# Side-chain swaps in a nanobody against a polymerase beta nucleotidyltransferase domain

The starting design is a 124-residue nanobody that sits against a helix of its target, a polymerase beta nucleotidyltransferase domain-containing protein from Bacillales. All structures and binding effects here are model predictions, and experiments might show otherwise.

Target: MEENRERILMALKGIITDTLHDTDAKVYLFGSWAREEEKQSSDIDIAVESNSRISSSKWFELHDIIEESTIPYRVDIVNLEHASSALIKNVKKEGILWSGFGND

Starting nanobody: QVQLQESGGGLVQAGESLRLSCAASGGSLSPYDLGWFRQAPGKEREFVASIDLFDGKTYAMDFVKGRFTISRDNSKNTLYLQMNSLKPEDTAVYYCAAIYAVSKSGSNPRRLYWGQGTQVTVSS

Here is the predicted structure of the unmutated complex.
Amino acid sequence: MEENRERILMALKGIITDTLHDTDAKVYLFGSWAREEEKQSSDIDIAVESNSRISSSKWFELHDIIEESTIPYRVDIVNLEHASSALIKNVKKEGILWSGFGND
Amino acid sequence: QVQLQESGGGLVQAGESLRLSCAASGGSLSPYDLGWFRQAPGKEREFVASIDLFDGKTYAMDFVKGRFTISRDNSKNTLYLQMNSLKPEDTAVYYCAAIYAVSKSGSNPRRLYWGQGTQVTVSS
């Protein structure tokens, strides 16, 4: 349902932005959830881009919090630092930017 | 996919040292960021230390800084945690963890993999 979708995405956005708050990361929702084409089995695809390298400790913190959360979908996080140019271009073209959005 | 198994835990006296190992099978550790977590009885699992894939830089929580050293040996497909000056509050089950860090086309997302844990008990 559309309301449940928005609650899930807002919860995930909150976790990610709070965890990465002290970094220069840009965060994008992409893939089927960004296109509103998600199915019940669809992973939520997240891309992260930063000018400064995000430490392994920060990555562990982020994934641990998501794993401990009540979000009922698998969340796939892609670090754009090591991604192909084709993926980066696609995320920049069609992704929904989450970084910089304030409190709702 | 990689499978992780910790070893080297046990019962020690305060002030002593232990070295934990985390051996991998079913795949190489070389494309992973690696870390250690611990969980004391009745508490949530907490991050202890990690080591970056690309530059080997290490991170440790303040409560273990200067006492614990994380390292990796890719030729032995093994992660280590050297634990010195152990205290009773270090008593916990210790877990190794891996996050896949390398992506060529975005098909390998960063996912968290856990070992089965090894008990460390530090008596006063």
């Amino acid at each position: 349902m559309e309301e449940n979708r928005e609650r899930i995405l807002m919860a995930l956005k909150g976790i990610i932005t709070d965890t990465l708050h002290d970094t220069d990361a840009k965060v994008y929702l992409f893939g089927s959830w960004a296109r509103e084409e998600e199915k019940q089995s669809s992973d939520i695809d997240i891309a992260v881009e930063s000018n400064s390298r995000i430490s392994s400790s920060k990555w562990f913190e982020l994934h641990d919090i998501i794993e401990e959360s009540t979000i009922p979908y698998r969340v796939d996080i892609v670090n754009l630092e090591h991604a192909s140019s084709a993926l980066i271009k696609n995320v920049k073209k069609e992704g929904i930017l989450w970084s910089g959005f304030g409190n709702d | 996919q990689v499978q992780l198994q910790e070893s080297g835990g046990g019962l020690v006296q305060a002030g002593e040292s232990l070295r934990l190992s985390c051996a991998a099978s079913g795949g190489s550790l070389s494309p992973y960021d690696l870390g250690w977590f611990r969980q004391a009885p009745g508490k949530e699992r907490e991050f202890v230390a990690s080591i970056d894939l690309f530059d080997g830089k290490t991170y440790a929580m303040d409560f273990v800084k200067g006492r614990f050293t994380i390292s990796r040996d890719n030729s032995k497909n093994t992660l280590y945690l050297q634990m010195n000056s152990l205290k009773p509050e270090d008593t916990a089950v210790y877990y190794c963890a891996a996050i896949y860090a390398v992506s060529k086309s975005g098909s390998n997302p960063r996912r968290l993999y856990w070992g089965q844990g090894t008990q460390v008990t530090v008596s006063s």

Numbering runs sequentially along each chain, without an antibody numbering scheme. The binder's framework and CDR loops cover the target helix from Ser56 to Glu68, and CDR3 also reaches the strand carrying target Asp76 and Ile77. Every swap is made in the binder, and each variant is compared with its parent, the best design so far.

## D52W + A97W + S103D + R111K

Problem: In CDR2, Asp52 hydrogen-bonds to target Ser56. In CDR3, Ala97 meets target Phe60, Ser103 grazes target His82, and Arg111 pairs with target Asp43 and Asp76. Would these swaps tighten or loosen the grip?

Solution: They are predicted to loosen it greatly, leaving no reliable pose. The bulky tryptophans may crowd the helix, but no swap is isolated.

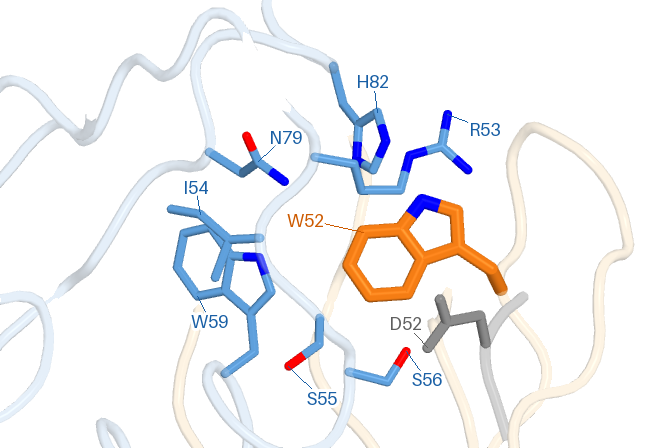
D52W near target Ser56 and Trp59, with the old side chain gray, the new one orange and target residues blue. Only one of the repeated predictions is pictured each time, with dashes for its possible hydrogen bonds; the text follows the consensus of the predictions, so the two can differ.

## D52S + S103Q + S105Y + R110I

Problem: Besides Asp52 and Ser103, this variant changes Ser105, which brushes target Leu87, and Arg110, which lies against target Trp59 and makes backbone hydrogen bonds to target His63 and Ile77. Characterise the outcome.

Solution: Predicted binding is severely impaired. With no dependable pose, the contacts cannot identify a cause.

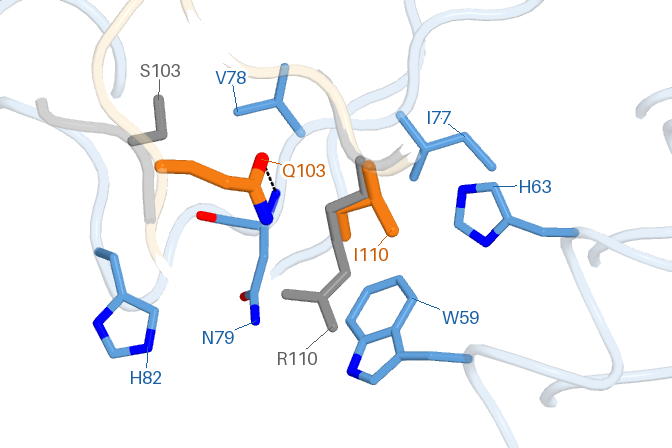
R110I and S103Q with target Trp59, His63, Ile77 and His82.

## D33N + G35L + Y59L + G106S

Problem: Asp33 in CDR1 touches target Ser56, and Tyr59 in CDR2 covers target Ser55 and Ser57. Gly35 and Gly106 skim target Phe60 and Leu87, respectively. Do these swaps strengthen binding?

Solution: No, predicted binding weakens sharply and the pose becomes uncertain. Leucine may not fit where Gly35 sits, though any of the swaps could contribute.

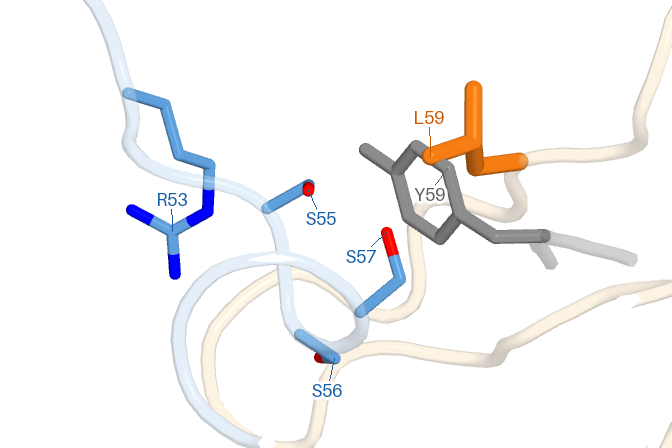
Y59L beside target Ser55, Ser56 and Ser57.

## L29N

Problem: Leu29 in CDR1 has no lasting contact with the target. Would asparagine be a gain or a loss?

Solution: A large predicted gain, and this variant becomes the parent. Asn29 makes no lasting contact either. Elsewhere, Asp33 reaches target Phe60, Tyr59 meets target Ser56 and Lys104 pairs with target Asp43, while Asp52 loses its hydrogen bonds to target Ser56. The effect seems indirect, perhaps through the shape of CDR1.

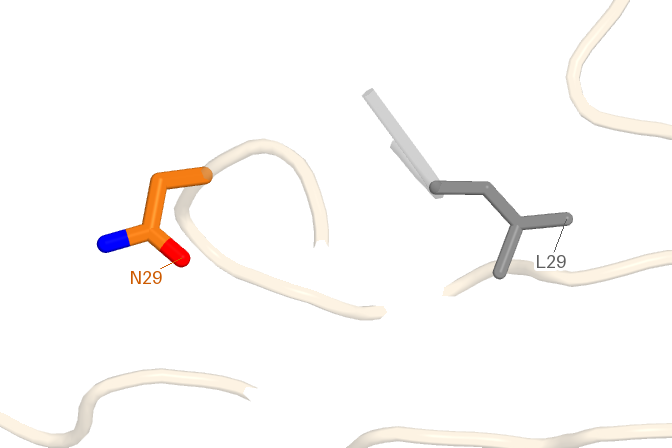
L29N, with the old binder laid onto the new pose and no target residue close enough to draw.

## L112K

Problem: Leu112 in CDR3 rests against target Phe60 and His63. Predict the effect of lysine on complex formation.

Solution: It is predicted to be disfavoured. Lys112 keeps those contacts and pairs with target Asp64 and Glu67, but framework Arg45 loses its salt bridges to target Asp64 and Glu68. The new charge may simply compete with an existing one.

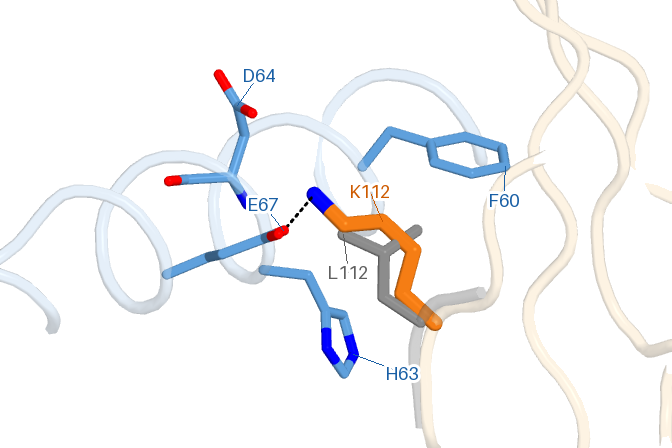
L112K with target Phe60, His63, Asp64 and Glu67.

## S50N

Problem: Ser50 in CDR2 hydrogen-bonds to target Ser56 and the backbone of target Ser57, and touches target Phe60. If asparagine goes in, does binding go down?

Solution: Yes, predicted binding drops steeply. The backbone bond disappears, framework Phe47 leaves target Phe60, and Tyr59 leaves target Ser55 and Ser56. A larger side chain probably wedges the surfaces apart.

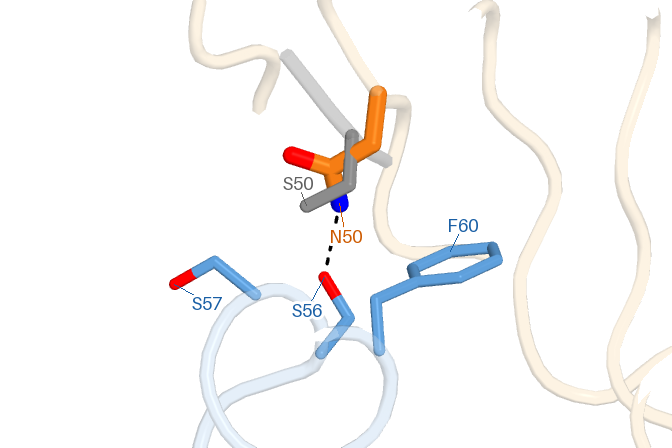
S50N facing target Ser56, Ser57 and Phe60.

## R111D

Problem: Arg111 forms salt bridges with target Asp43 and Asp76, despite lying near target Arg74. Would aspartate tighten or loosen the grip?

Solution: It is expected to loosen it greatly. Asp111 only grazes target His63 and Arg74, and Lys104 loses a salt bridge to target Asp45. This acidic patch likely repels another carboxylate.

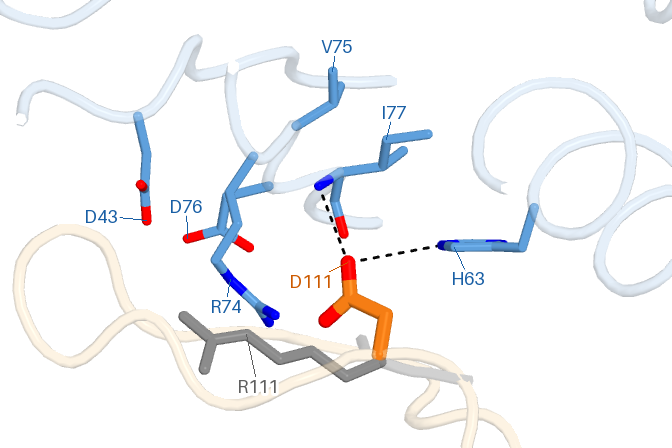
R111D near target Asp43, Arg74 and Asp76.

## F54S + Y100F + S107R + P109V

Problem: Phe54 in CDR2 leans on target Arg53. In CDR3, Tyr100 has no steady partner, Ser107 brushes target Val78 and Leu87, and Pro109 meets target Asp76. Characterise the outcome.

Solution: Predicted binding is essentially unchanged, so the parent stays. Arg107 reaches target Phe30, Leu87 and Asp45, and Val109 keeps proline's contact. However, Ser54 loses target Arg53 and Lys104 loses target Asp45, so gains and losses may cancel.

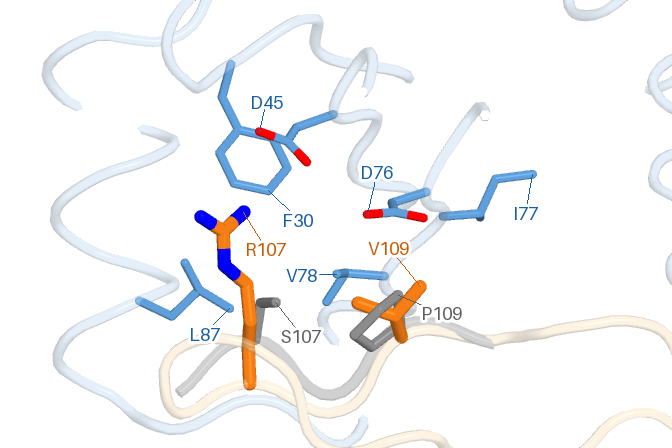
S107R and P109V with target Phe30, Asp45, Asp76 and Leu87.

## D33V + D55E + R110P + L112F

Problem: Asp33 and Leu112 both touch target Phe60, Asp55 in CDR2 pairs with target Arg53, and Arg110 bonds backbone to backbone with target Ile77. Do these swaps strengthen binding?

Solution: No, modelled binding is far weaker, with no trustworthy pose. Proline lacks a backbone NH and could disrupt the pairing with target Ile77, but it is not tested alone.

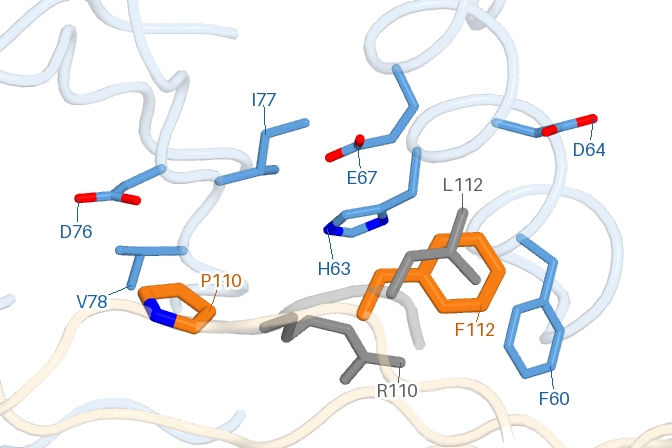
L112F and R110P with target Phe60, His63 and Ile77.

## D33T + D55K + A97I + A98M

Problem: Asp33 and Ala97 contact target Phe60, Ala98 skims it, and Asp55 pairs with target Arg53. Would these swaps be a gain or a loss?

Solution: A large predicted loss, without a settled pose. Crowding around target Phe60 and repulsion between Lys55 and target Arg53 are both plausible.

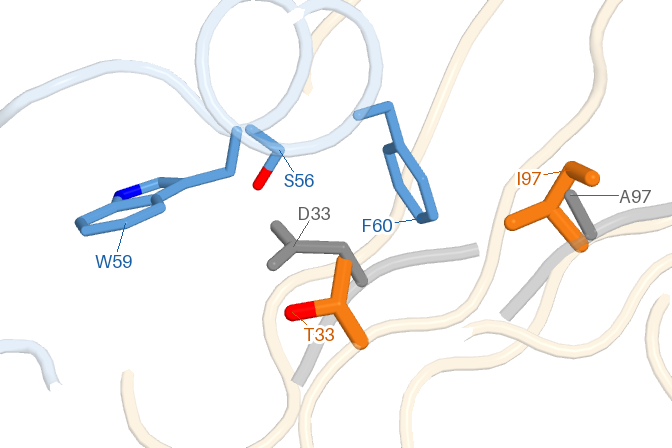
D33T and A97I near target Ser56, Trp59 and Phe60.

## R110Q

Problem: Arg110 lies against target Trp59 and pairs its backbone with target Ile77. Predict the effect of glutamine on complex formation.

Solution: It is predicted to be favoured, and the swap is carried forward. Gln110 keeps both contacts and hydrogen-bonds to target His63. Elsewhere, Tyr32 gains target His82 while Trp114 loses packing with target Glu67. A shorter, neutral amide may suit this aromatic site better.

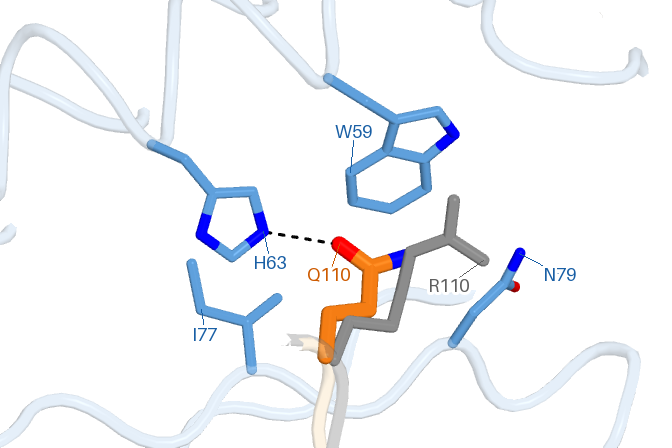
R110Q with target Trp59, His63 and Ile77.

## R111I

Problem: Arg111 now pairs with target Asp76, still close to target Arg74. If isoleucine goes in, does binding go down?

Solution: Yes, predicted binding falls sharply and no convincing pose remains. As with aspartate, losing the salt bridge appears to outweigh any relief from repulsion by target Arg74.

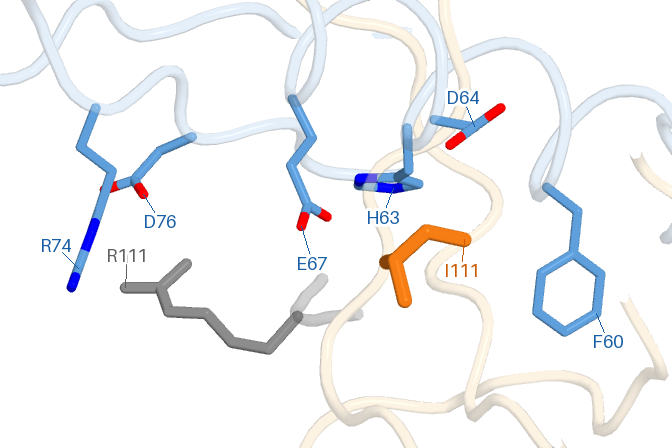
R111I laid onto the earlier design's pose, near target Arg74 and Asp76.

## D33Y + D55T + A101E + S107R

Problem: Asp33 touches target Ser56 and Phe60, Asp55 now only grazes target Arg53, Ala101 in CDR3 has no steady partner, and Ser107 brushes target Val78 and Leu87. Would these swaps tighten or loosen the grip?

Solution: They are predicted to tighten it, giving a new parent. Tyr33 keeps the old contacts and adds packing and a hydrogen bond with target Trp59. Thr55 rests on target Arg53, Glu101 hydrogen-bonds to target His82, and Arg107 again reaches target Phe30, Leu87 and Asp45. Tyrosine plausibly suits its aromatic neighbours, but no swap can take sole credit.

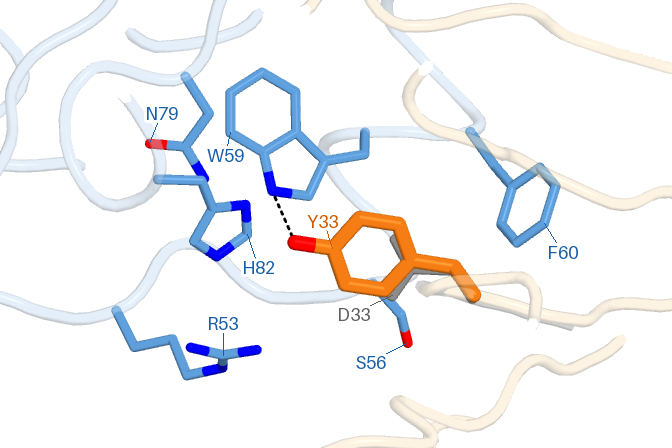
D33Y beside target Ser56, Trp59 and Phe60.

## S50Q

Problem: Ser50 still hydrogen-bonds to target Ser56 and Ser57 beside target Phe60. Characterise the outcome of glutamine here.

Solution: Predicted binding is badly impaired. Gln50 keeps the bond to target Ser56 but loses the one to target Ser57. Phe37 and Phe47 lose target Asp64 and Phe60, respectively, again suggesting too little room.

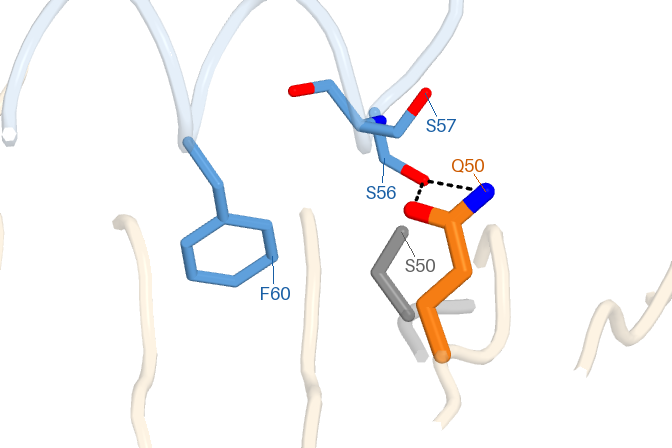
S50Q with target Ser56, Ser57 and Phe60.

## A98G

Problem: Ala98 lightly touches target Phe60. Does glycine strengthen binding?

Solution: No, predicted binding roughly matches the parent, which stays. Gly98 still skims the ring, and Phe54 replaces Glu101 against target His82. The methyl group seems to matter little.

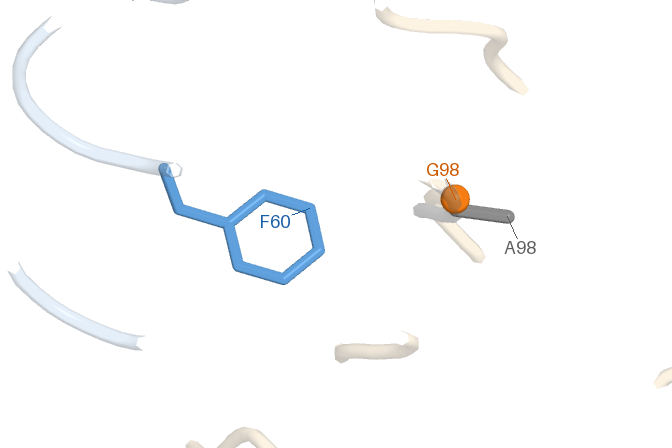
A98G near target Phe60.

## N108Y

Problem: Asn108 in CDR3 hydrogen-bonds to the backbone of target His82. Would tyrosine be a gain or a loss?

Solution: Neither, by prediction, and the parent stays. Tyr108 gives up the bond and merely brushes target Ile77 and Val78, so that bond appears dispensable.

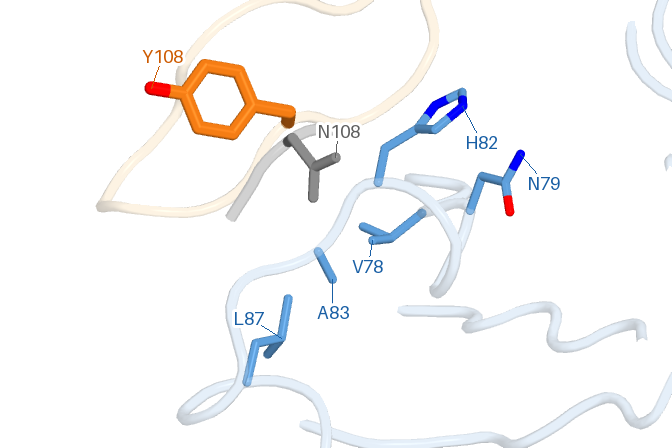
N108Y near target Val78, Asn79 and His82.

## G35S

Problem: Gly35 in CDR1 skims target Phe60. Predict the effect of serine on complex formation.

Solution: It is predicted to be about unaffected, so the swap is not kept. Ser35 meets the ring more fully, but a small polar group probably gains little there.

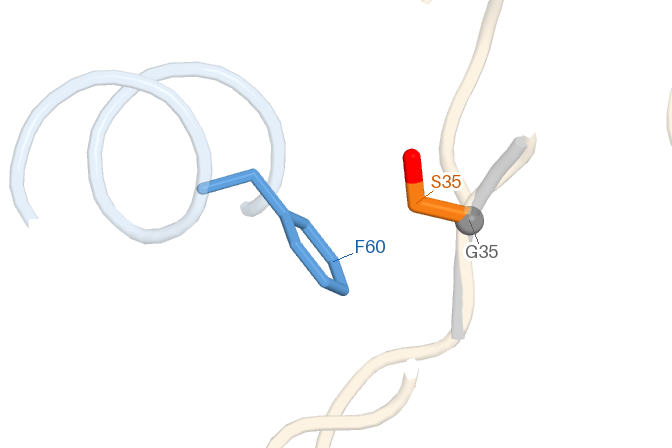
G35S beside target Phe60.

## I51L

Problem: Ile51 in CDR2 makes only glancing contact with target Ser56. If leucine goes in, does binding go down?

Solution: No, predicted binding holds steady, and the parent stays. Leu51 is just as marginal, as might be expected of a similar hydrophobic side chain.

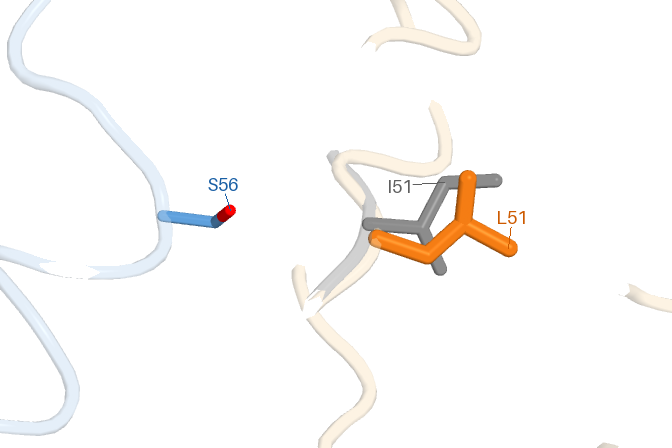
I51L near target Ser56.

## S50Y

Problem: Ser50 sits against target Ser56, Ser57 and Phe60. Would tyrosine tighten or loosen the grip?

Solution: It is predicted to loosen it greatly. Tyr50 touches target Ser56 but makes neither hydrogen bond, and Tyr59 leaves target Ser55 and Ser57. Like both amides, the ring seems too large.

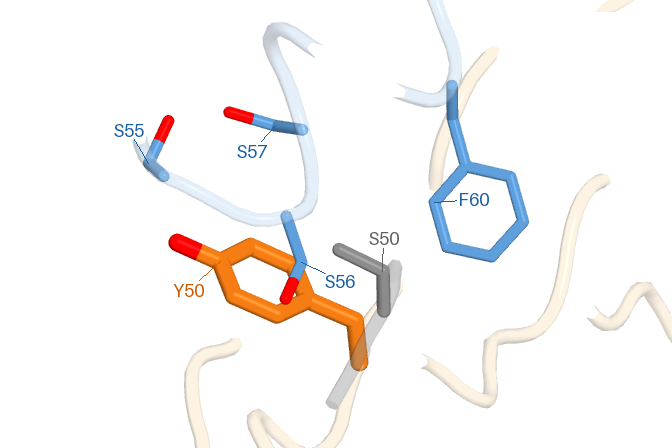
S50Y with target Ser55, Ser56, Ser57 and Phe60.

## What this target wants from a binder

The best design carries L29N + D33Y + D55T + A101E + S107R + R110Q and is predicted to bind far better than the start.

Final nanobody: QVQLQESGGGLVQAGESLRLSCAASGGSNSPYYLGWFRQAPGKEREFVASIDLFTGKTYAMDFVKGRFTISRDNSKNTLYLQMNSLKPEDTAVYYCAAIYEVSKSGRNPQRLYWGQGTQVTVSS

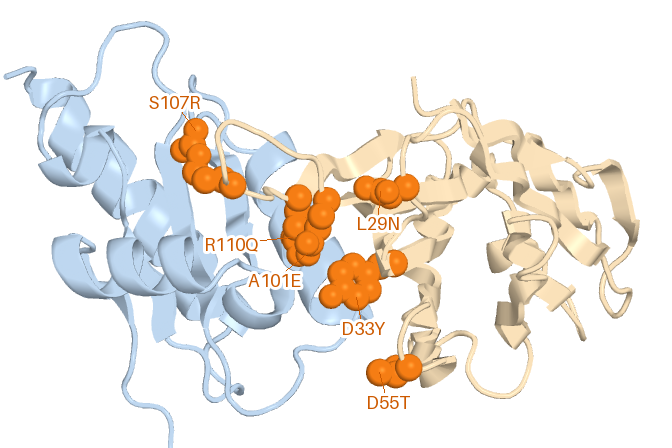
The final complex, with the target pale blue, the binder pale orange and changed side chains as orange spheres.

The predictions favour aromatic and hydrophobic cover for target Trp59, Phe60 and His63, supplied by binder Tyr33, Phe37, Phe47, Ala97, Ile99 and Leu112. They favour a small serine at binder position 50, glutamine at 110 with its backbone paired to target Ile77, and asparagine at 29, away from the interface. Positive charges face the acidic patches: binder Arg111, Lys104 and Arg107 meet target Asp76, Asp43 and Asp45, while binder Arg45 meets target Asp64 and Glu68. Binder Arg107, like Tyr33, Thr55 and Glu101, is supported only as part of a group.

In the binder, the predictions argue against enlarging Ser50, removing the positive charge at 111, or putting lysine at 112, where new salt bridges come at the expense of existing ones.